# A helical minibinder against a RelE/ParE family toxin

The starting design is a 92-residue helical minibinder that lies against its target, a bacterial type II toxin-antitoxin system toxin of the RelE/ParE family, mainly through helix 4.

Target sequence: MKILYSRHFIADLDGIADYIRLDNPPRAISFVEELRMVCREIIAVHPRIGRRRPELGADRRSFQTHGRVIYYNYDPKTEVLHFERILGRQNPTLE

Starting binder: MTKKELRLENFKVLNKVLETEDEKKKEENFKLMDELAAAIIKSGEITEADKEFYKAYKKARETGDEDKKPEGYGEMLMVFKKYLKEEEKKNQ

The predicted pose of the binder on its target:
Amino acid sequence: MKILYSRHFIADLDGIADYIRLDNPPRAISFVEELRMVCREIIAVHPRIGRRRPELGADRRSFQTHGRVIYYNYDPKTEVLHFERILGRQNPTLE
Amino acid sequence: MTKKELRLENFKVLNKVLETEDEKKKEENFKLMDELAAAIIKSGEITEADKEFYKAYKKARETGDEDKKPEGYGEMLMVFKKYLKEEEKKNQ
Repeated sequence: MKILYSRHFIADLDGIADYIRLDNPPRAISFVEELRMVCREIIAVHPRIGRRRPELGADRRSFQTHGRVIYYNYDPKTEVLHFERILGRQNPTLE
Repeated sequence: MTKKELRLENFKVLNKVLETEDEKKKEENFKLMDELAAAIIKSGEITEADKEFYKAYKKARETGDEDKKPEGYGEMLMVFKKYLKEEEKKNQ
């Protein structure tokens, strides 16, 4: 399986880290590492786990975690997993 | 069956749920998970990890929110990693 991270996905993660770093620099690191772990150990192991999103693309899926939504493509023919975006839900932080 | 064996069987059934998009097959496997849940509850004390697992199970199975179903699956998989670490310590 080939795993790709778009430049937008990397920028999304950097934005999350920057926001948390304002108040809690160690948590910025740990939170982003938790998100990376979900990518490697949950989604990459079970790439069909995400909800199909055909309105966003034929192979597009979404996976909600940590108050955010990871958008990715998985093509079972080529076995390519491509992480595209990680976006906030409707202002998902209630704490 | 021991609690360890029941947890492992539950994980095997969860993997069958994740391997298919056929809702009939998913439901068959959820029925097995319901039986395993009952057996796990009878097998001994309920740990904090068990509580986390069944909260995630309820989310994956009983929600009307299609975004929360995958989240529940992911949370169950993460709790299973905790079970494996617990068992490794016992075997060392």

On binder helix 4, E66, D67, P70 and E71 gather around the target's R51, F63 and Q64. Further along, Y73, L77 and M78 cover target I49, H46 and I42, and K81 forms a salt bridge with target E41. Binder L18, on helix 1, also meets target H46 and I49, while E21, in the following loop, pairs with target R52 and R61.

All structures and effects described here come from calculation, and none has been measured experimentally. Substitutions are always in the binder, and each variant is made from, and compared with, the running best.

## The face of helix 4

The first variant, P70Y with L77V, underperforms the starting design in silico by a wide margin. The proline rests against target G50, R51 and F63; the tyrosine loses F63, and binder E71 loses its hydrogen bond to target Q64. V77 keeps the leucine's partners and adds target I49, so I suspect the bulky ring more, though the effects cannot be separated.

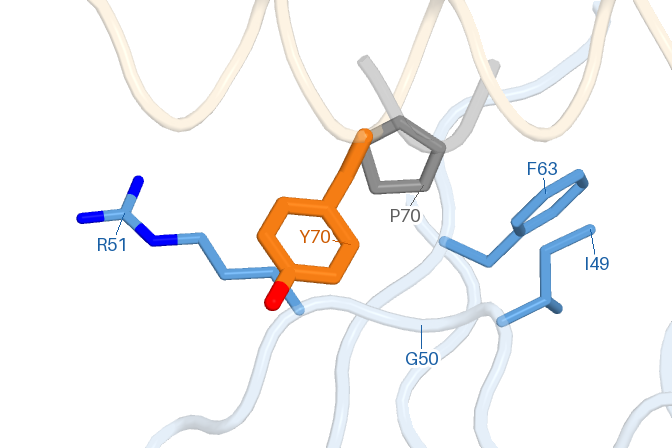
P70Y beside target I49, G50, R51 and F63, with the old side chain gray, the new one orange and target residues blue. Here and below, any dashes link polar atoms that lie close in one sampled model; the text counts only contacts that most of the models share.

With L77G and K81E, predicted binding is greatly reduced, and the model cannot place the binder reliably. Glycine removes the side chain covering target I42 and H46 and tends to destabilize helices. Glutamate would face target E41 with a like charge.

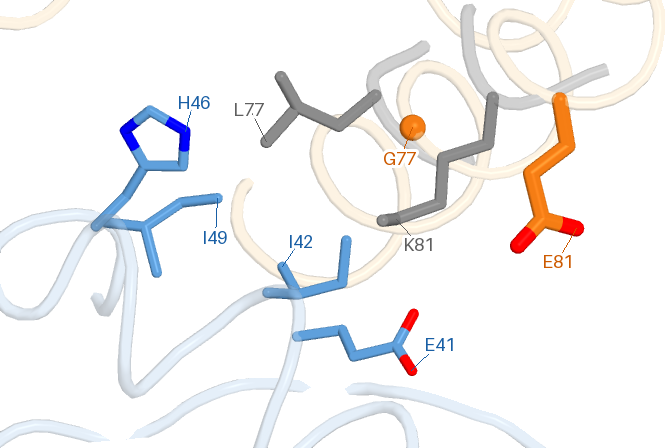
K81E and L77G, overlaid on the earlier pose, with target E41, I42, H46 and I49.

L18E with K81R is strongly disfavored by the calculation, again without a dependable binding mode. Arginine could in principle still pair with target E41. The likelier difficulty is a carboxylate where leucine lay against target H46 and I49, since shielding a charge from water is costly.

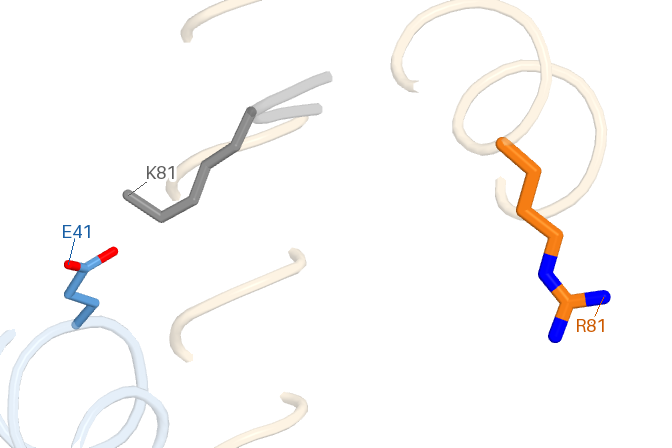
K81R near target E41, with the variant overlaid on the earlier pose.

Pairing E71Y with K81L also greatly reduces predicted binding. The original residues hydrogen-bond to target Q64 and form the salt bridge with target E41, respectively. Leucine cannot pair with an acid, and tyrosine has a very different reach from glutamate. No trustworthy pose emerges to show which matters more.

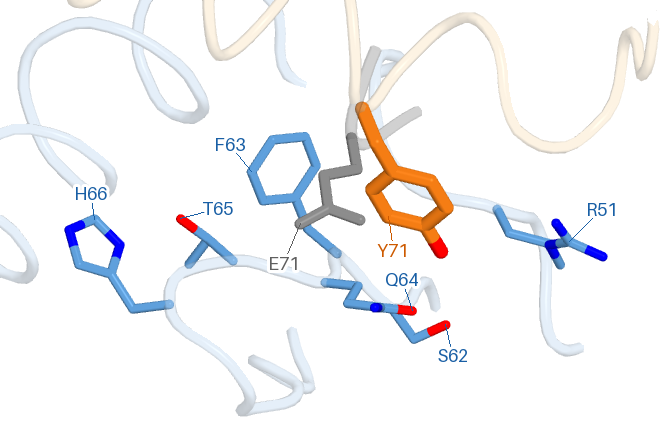
E71Y among target R51, S62, F63, Q64, T65 and H66.

The variant carrying E21Q, E66L, P70V and Y73I underperforms in silico. Neutral Q21 gives up the salt bridges to target R52 and R61 and only grazes R48. L66 still meets target R51, I73 still meets I49, and V70 exchanges G50 for I49. Nonpolar contact largely survives, so the lost charge pairing is a plausible cause.

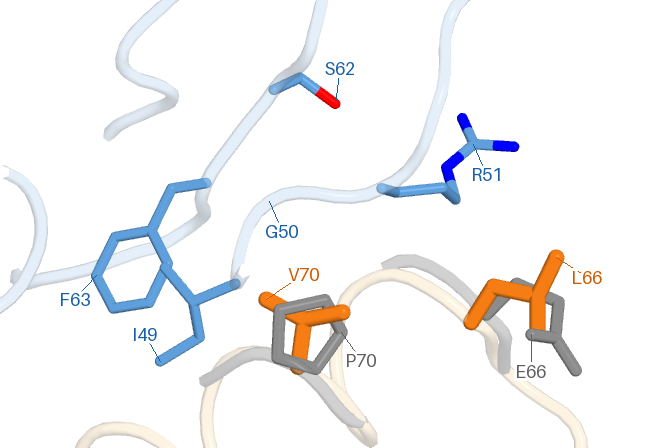
P70V and E66L with target I49, G50, R51, S62 and F63.

## Helix 1, its loop and the adjoining contacts

L18Y, E66F, E71M and L77Y together are heavily disfavored by the calculation, and the binder's position becomes uncertain. Both leucines flanking target H46 become larger aromatics, which may crowd it, while the acids beside target R51 and Q64 become nonpolar.

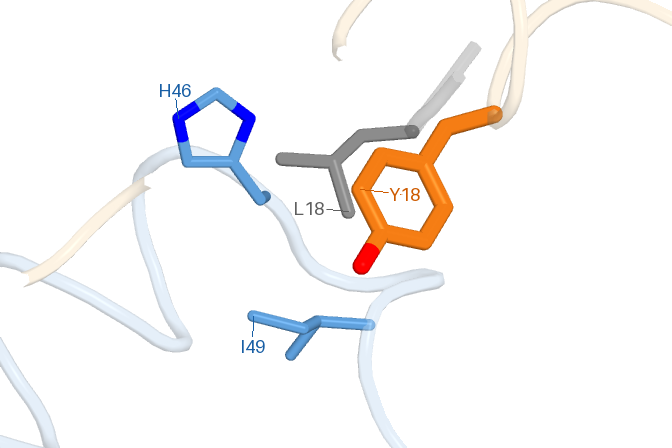
L18Y, overlaid on the earlier pose, beside target H46 and I49.

Predicted binding falls steeply with L18E, D67Y, E71F and L77S. There is no reliable complex to inspect, but the chemistry looks inverted. Polar groups replace the leucines over target I42, H46 and I49, and rings replace the acids that bond to target R51 and Q64.

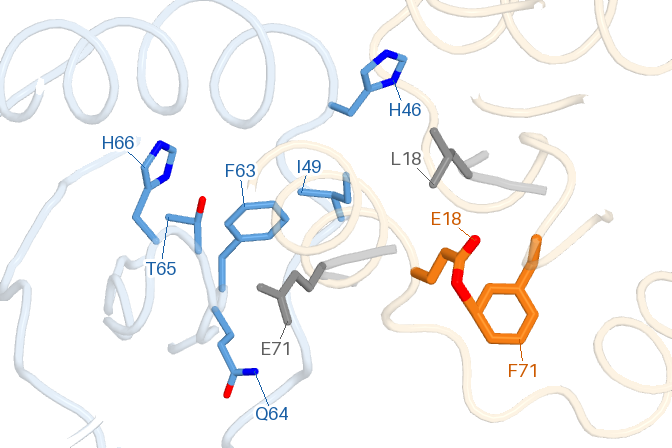
E71F and L18E, overlaid on the earlier pose, with target H46, I49 and F63 through H66.

Next come L18G, E21D, E71R and Y73E, which underperform badly in silico and leave the docking unresolved. Target I49 would lose the leucine's cover and gain an acid in place of the tyrosine. Aspartate keeps the charge at binder position 21 but shortens its reach, and the charge facing target Q64 is reversed.

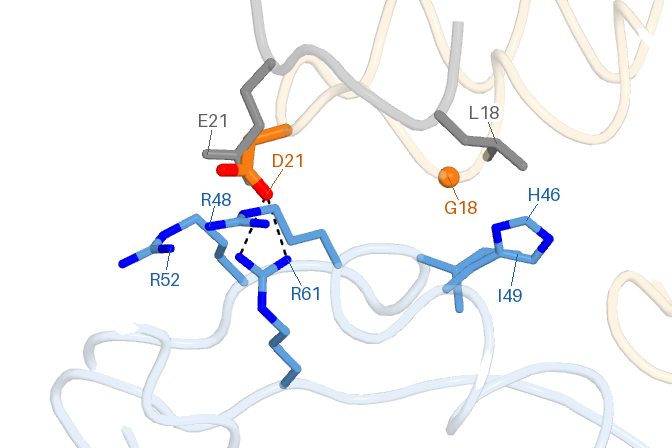
E21D and L18G with target H46, R48, I49, R52 and R61.

The calculation strongly disfavors L18I, E21M, E66Q and D67Y, finding no convincing pose. Isoleucine is a conservative change, but the other substitutions each remove an acid facing target R51, R52 or R61. I infer that this basic patch needs negative charge opposite it.

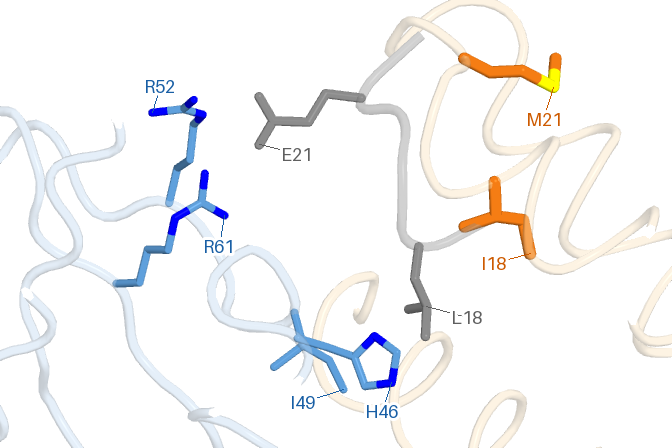
E21M and L18I, overlaid on the earlier pose, with target H46, I49, R52 and R61.

For L18N, E21V, E66Q and P70L, predicted binding is again much reduced, with the placement in doubt. Acids facing the target's arginines disappear, an amide replaces the leucine against target I49, and a larger side chain replaces the compact proline beside target G50.

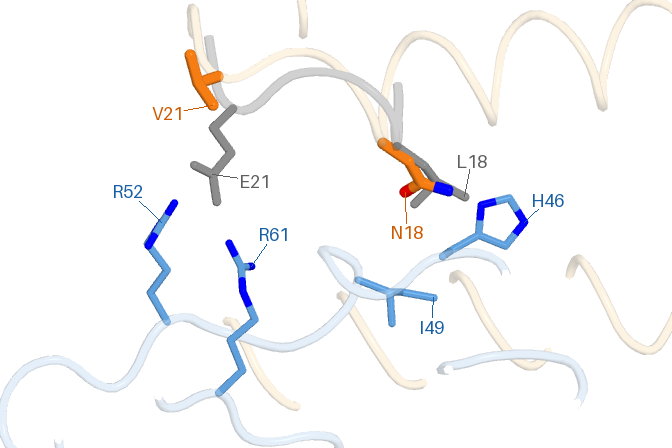
L18N and E21V, overlaid on the earlier pose, with target H46, I49, R52 and R61.

L18T, E21W, E71L and L77I also underperform severely in silico. With no credible pose, I can only reason from the old contacts. Tryptophan cannot form the salt bridges to target R52 and R61, and leucine cannot hydrogen-bond to Q64. The β-branched replacements for the leucines may also fit less well around target H46.

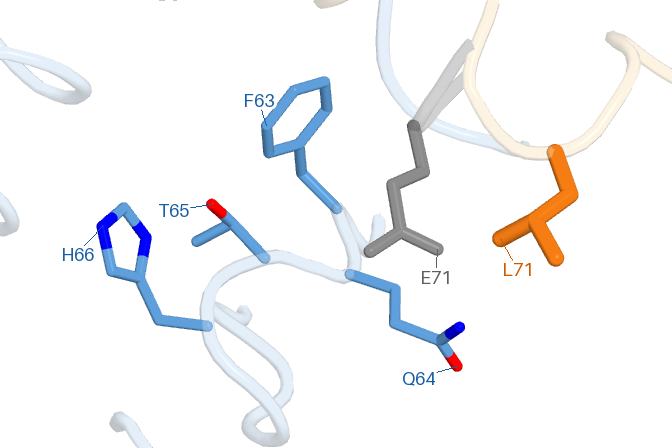
E71L, overlaid on the earlier pose, with target F63, Q64, T65 and H66.

## Around the target's I49 loop

The variant with L32K, I41L, P70N and K85A outperforms the starting design in silico. Of these binder positions, only 70 makes steady contact with the target. Asparagine keeps the proline's contact with target F63 and, though it gives up G50 and R51, adds a hydrogen bond to the backbone of I49, which proline cannot donate.

That bond is the most visible explanation, but no variant isolates it. The gain comes even though binder E21 loses its salt bridges and L18 slips off target I49. All four substitutions pass into the new running best.

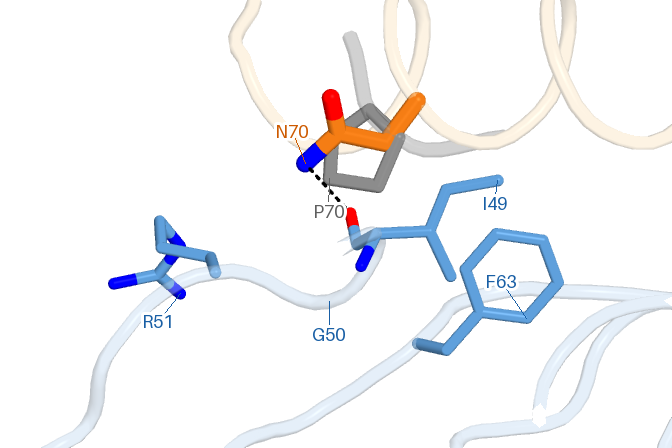
P70N with target I49, G50, R51 and F63.

Against this new reference, E66Q, K68L, N70I and K81M reduce predicted binding. I70 touches target I49, R51 and F63 but has no side-chain donor for the backbone bond. Q66 drifts from target R51, and binder D67 loses contact with Q64. L68 skims target Q64 much as the lysine did, and M81 reaches M37 as well as E41. Added nonpolar contact apparently does not compensate for the losses.

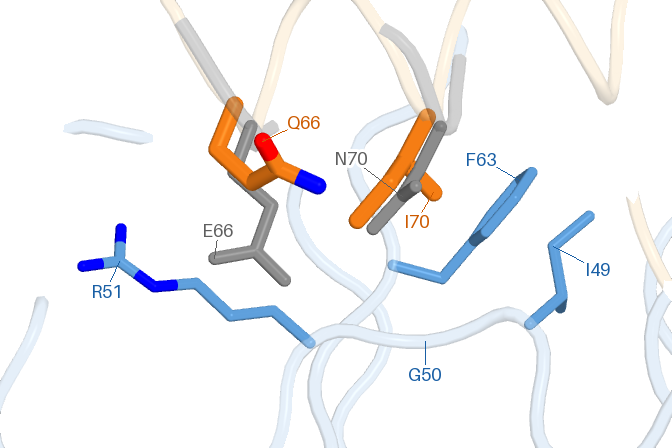
N70I and E66Q with target I49, G50, R51 and F63.

N15V, E19K, N70S and Y73I are disfavored by the calculation. Serine still touches target F63 but makes no bond to the I49 backbone, perhaps because it is too short. Binder positions 15 and 19 make little or no contact before or after. I73 and L18 close onto target I49, and E21 gains salt bridges to R48 and R61, so the decline points, indirectly, to the value of the asparagine.

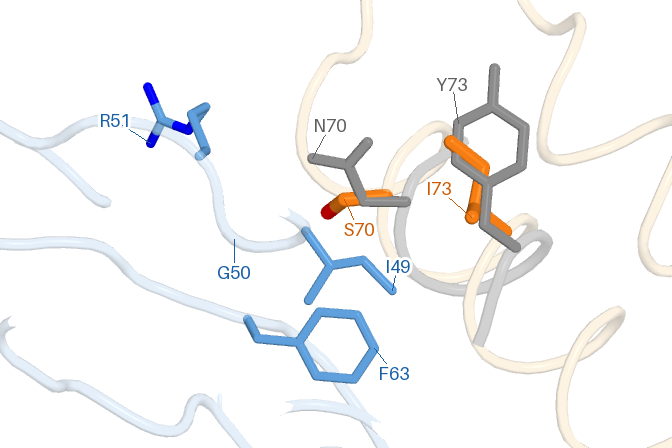
N70S and Y73I with target I49, G50, R51 and F63.

With A38K, K69R, Y73L and M76I, predicted binding is improved. None of the new side chains touches the target steadily, and Y73 had only been brushing target I49. The differences appear elsewhere: binder L18 returns to target I49 and E21 regains R52 and R61, while M78 loses target M37. The substitutions may adjust how the binder's helices sit together. This variant becomes the running best, with all four retained.

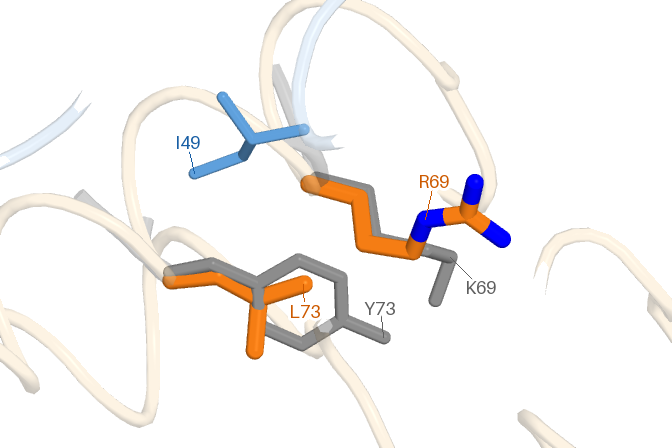
Y73L and K69R with target I49.

## The polar contacts and the supporting helices

E21D, D67Y, N70M and E71Y are strongly disfavored by the calculation, and a well-defined complex no longer emerges. The changes remove the salt bridge from binder position 67 to target R51, the amide that bonds to the I49 backbone and the carboxylate that bonds to Q64. They also shorten the acid reaching target R52 and R61.

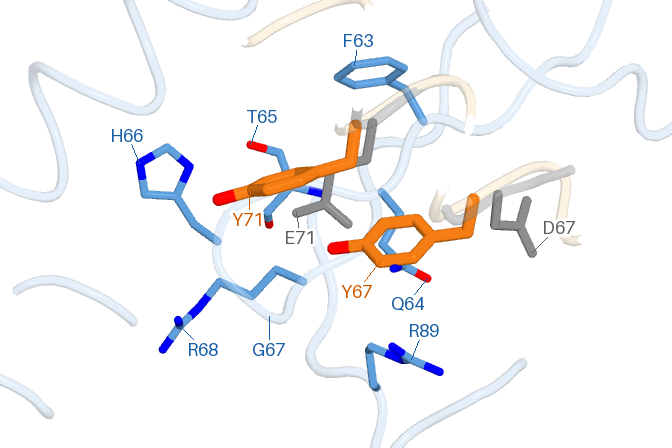
E71Y and D67Y, overlaid on the earlier pose, with target F63 through R68 and R89.

R7Y with Y54K outperforms the running best in silico and takes its place. These positions, on binder helices 1 and 3, have no persistent contact with the target before or after, so the contacts do not explain the gain. An effect on the binder's own fold is possible.

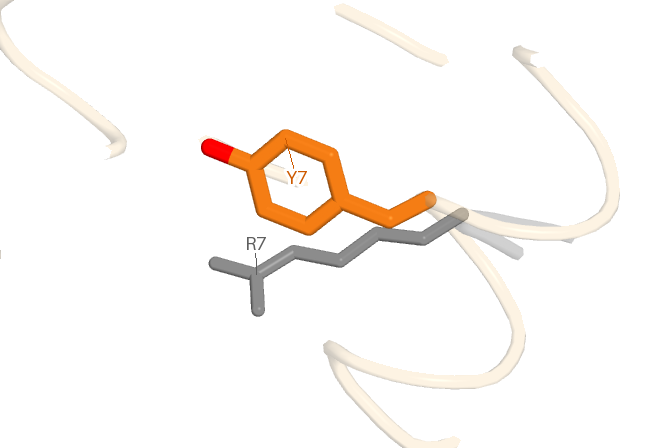
R7Y, with no target residue near enough to be drawn.

Predicted binding is sharply reduced by L18S, E21W, K68N and K81H. New hydrogen bonds do form, from S18 to target H46, W21 to the R48 backbone and N68 to Q64. But position 18 loses target I49, the salt bridges to target R52 and R61 vanish, and H81 only grazes E41, which the lysine held by both side chain and backbone. The new bonds seem a poor exchange for charge pairs and the leucine's fit.

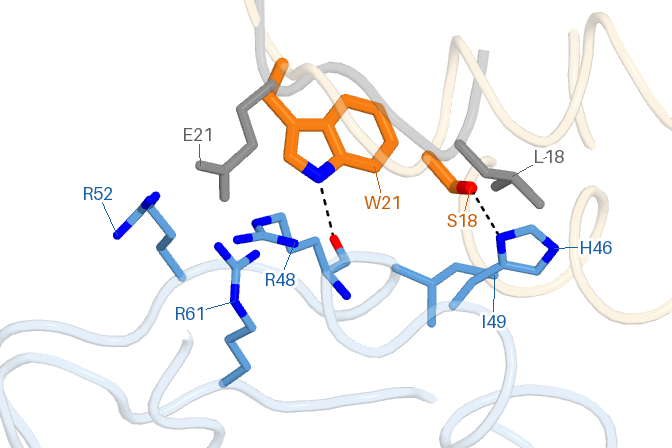
E21W and L18S with target H46, R48, I49, R52 and R61.

The combination E66I, N70F, E71L and L77Y underperforms greatly in silico, with no pose that can be trusted. Nonpolar side chains replace the partners of target R51, the I49 backbone and Q64, and a larger ring replaces the leucine against target I42. Those polar target groups would probably be left covered but unpaired.

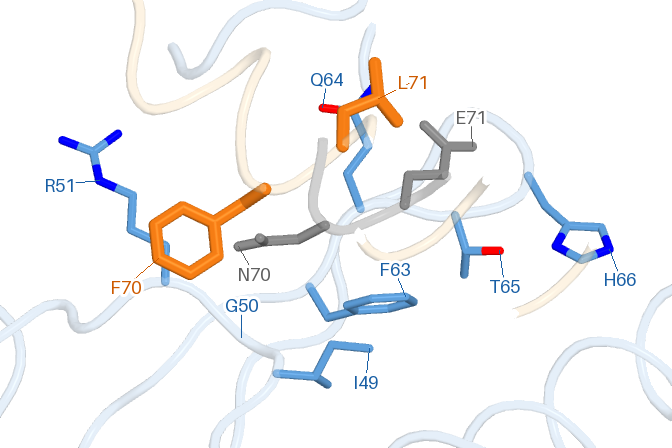
N70F and E71L with target I49 through R51 and F63 through H66.

## The interface as a whole

The best design overall is the R7Y and Y54K variant, which also carries L32K, A38K, I41L, K69R, P70N, Y73L, M76I and K85A. Its predicted binding is greatly improved over the start, and its interface is modelled with confidence.

Final binder: MTKKELYLENFKVLNKVLETEDEKKKEENFKKMDELAKAILKSGEITEADKEFKKAYKKARETGDEDKRNEGLGEILMVFKKYLAEEEKKNQ

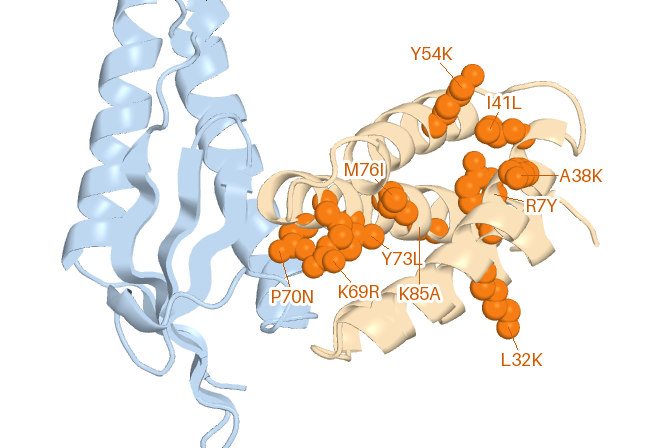
The final complex, with the target pale blue, the binder pale orange and side chains that differ from the start as orange spheres.

Because every variant combines substitutions, the preferences of single positions are inferences. The predictions favor a compact hydrophobic patch surrounded by matched polar groups. Binder L18 covers target H46 and I49, and L77 and M78 cover I42. Every variant replacing either leucine is disfavored, even when the replacement is isoleucine.

Around that patch, the predictions favor acids at binder positions 21, 66 and 67 for target R52, R61 and R51, glutamate at 71 for target Q64, and lysine at 81 for target E41. Binder N15 adds a hydrogen bond to target H46. At position 70 they favor asparagine, which bonds to the target's I49 backbone while touching F63.

The changes to avoid, by these calculations, are neutralizing those charges, putting polar or bulky groups in place of the leucines, and placing aromatic or aliphatic side chains at 70. Positions away from the target deserve attention too, since every favored variant changes some of them while leaving the leucines and charged contact residues in place.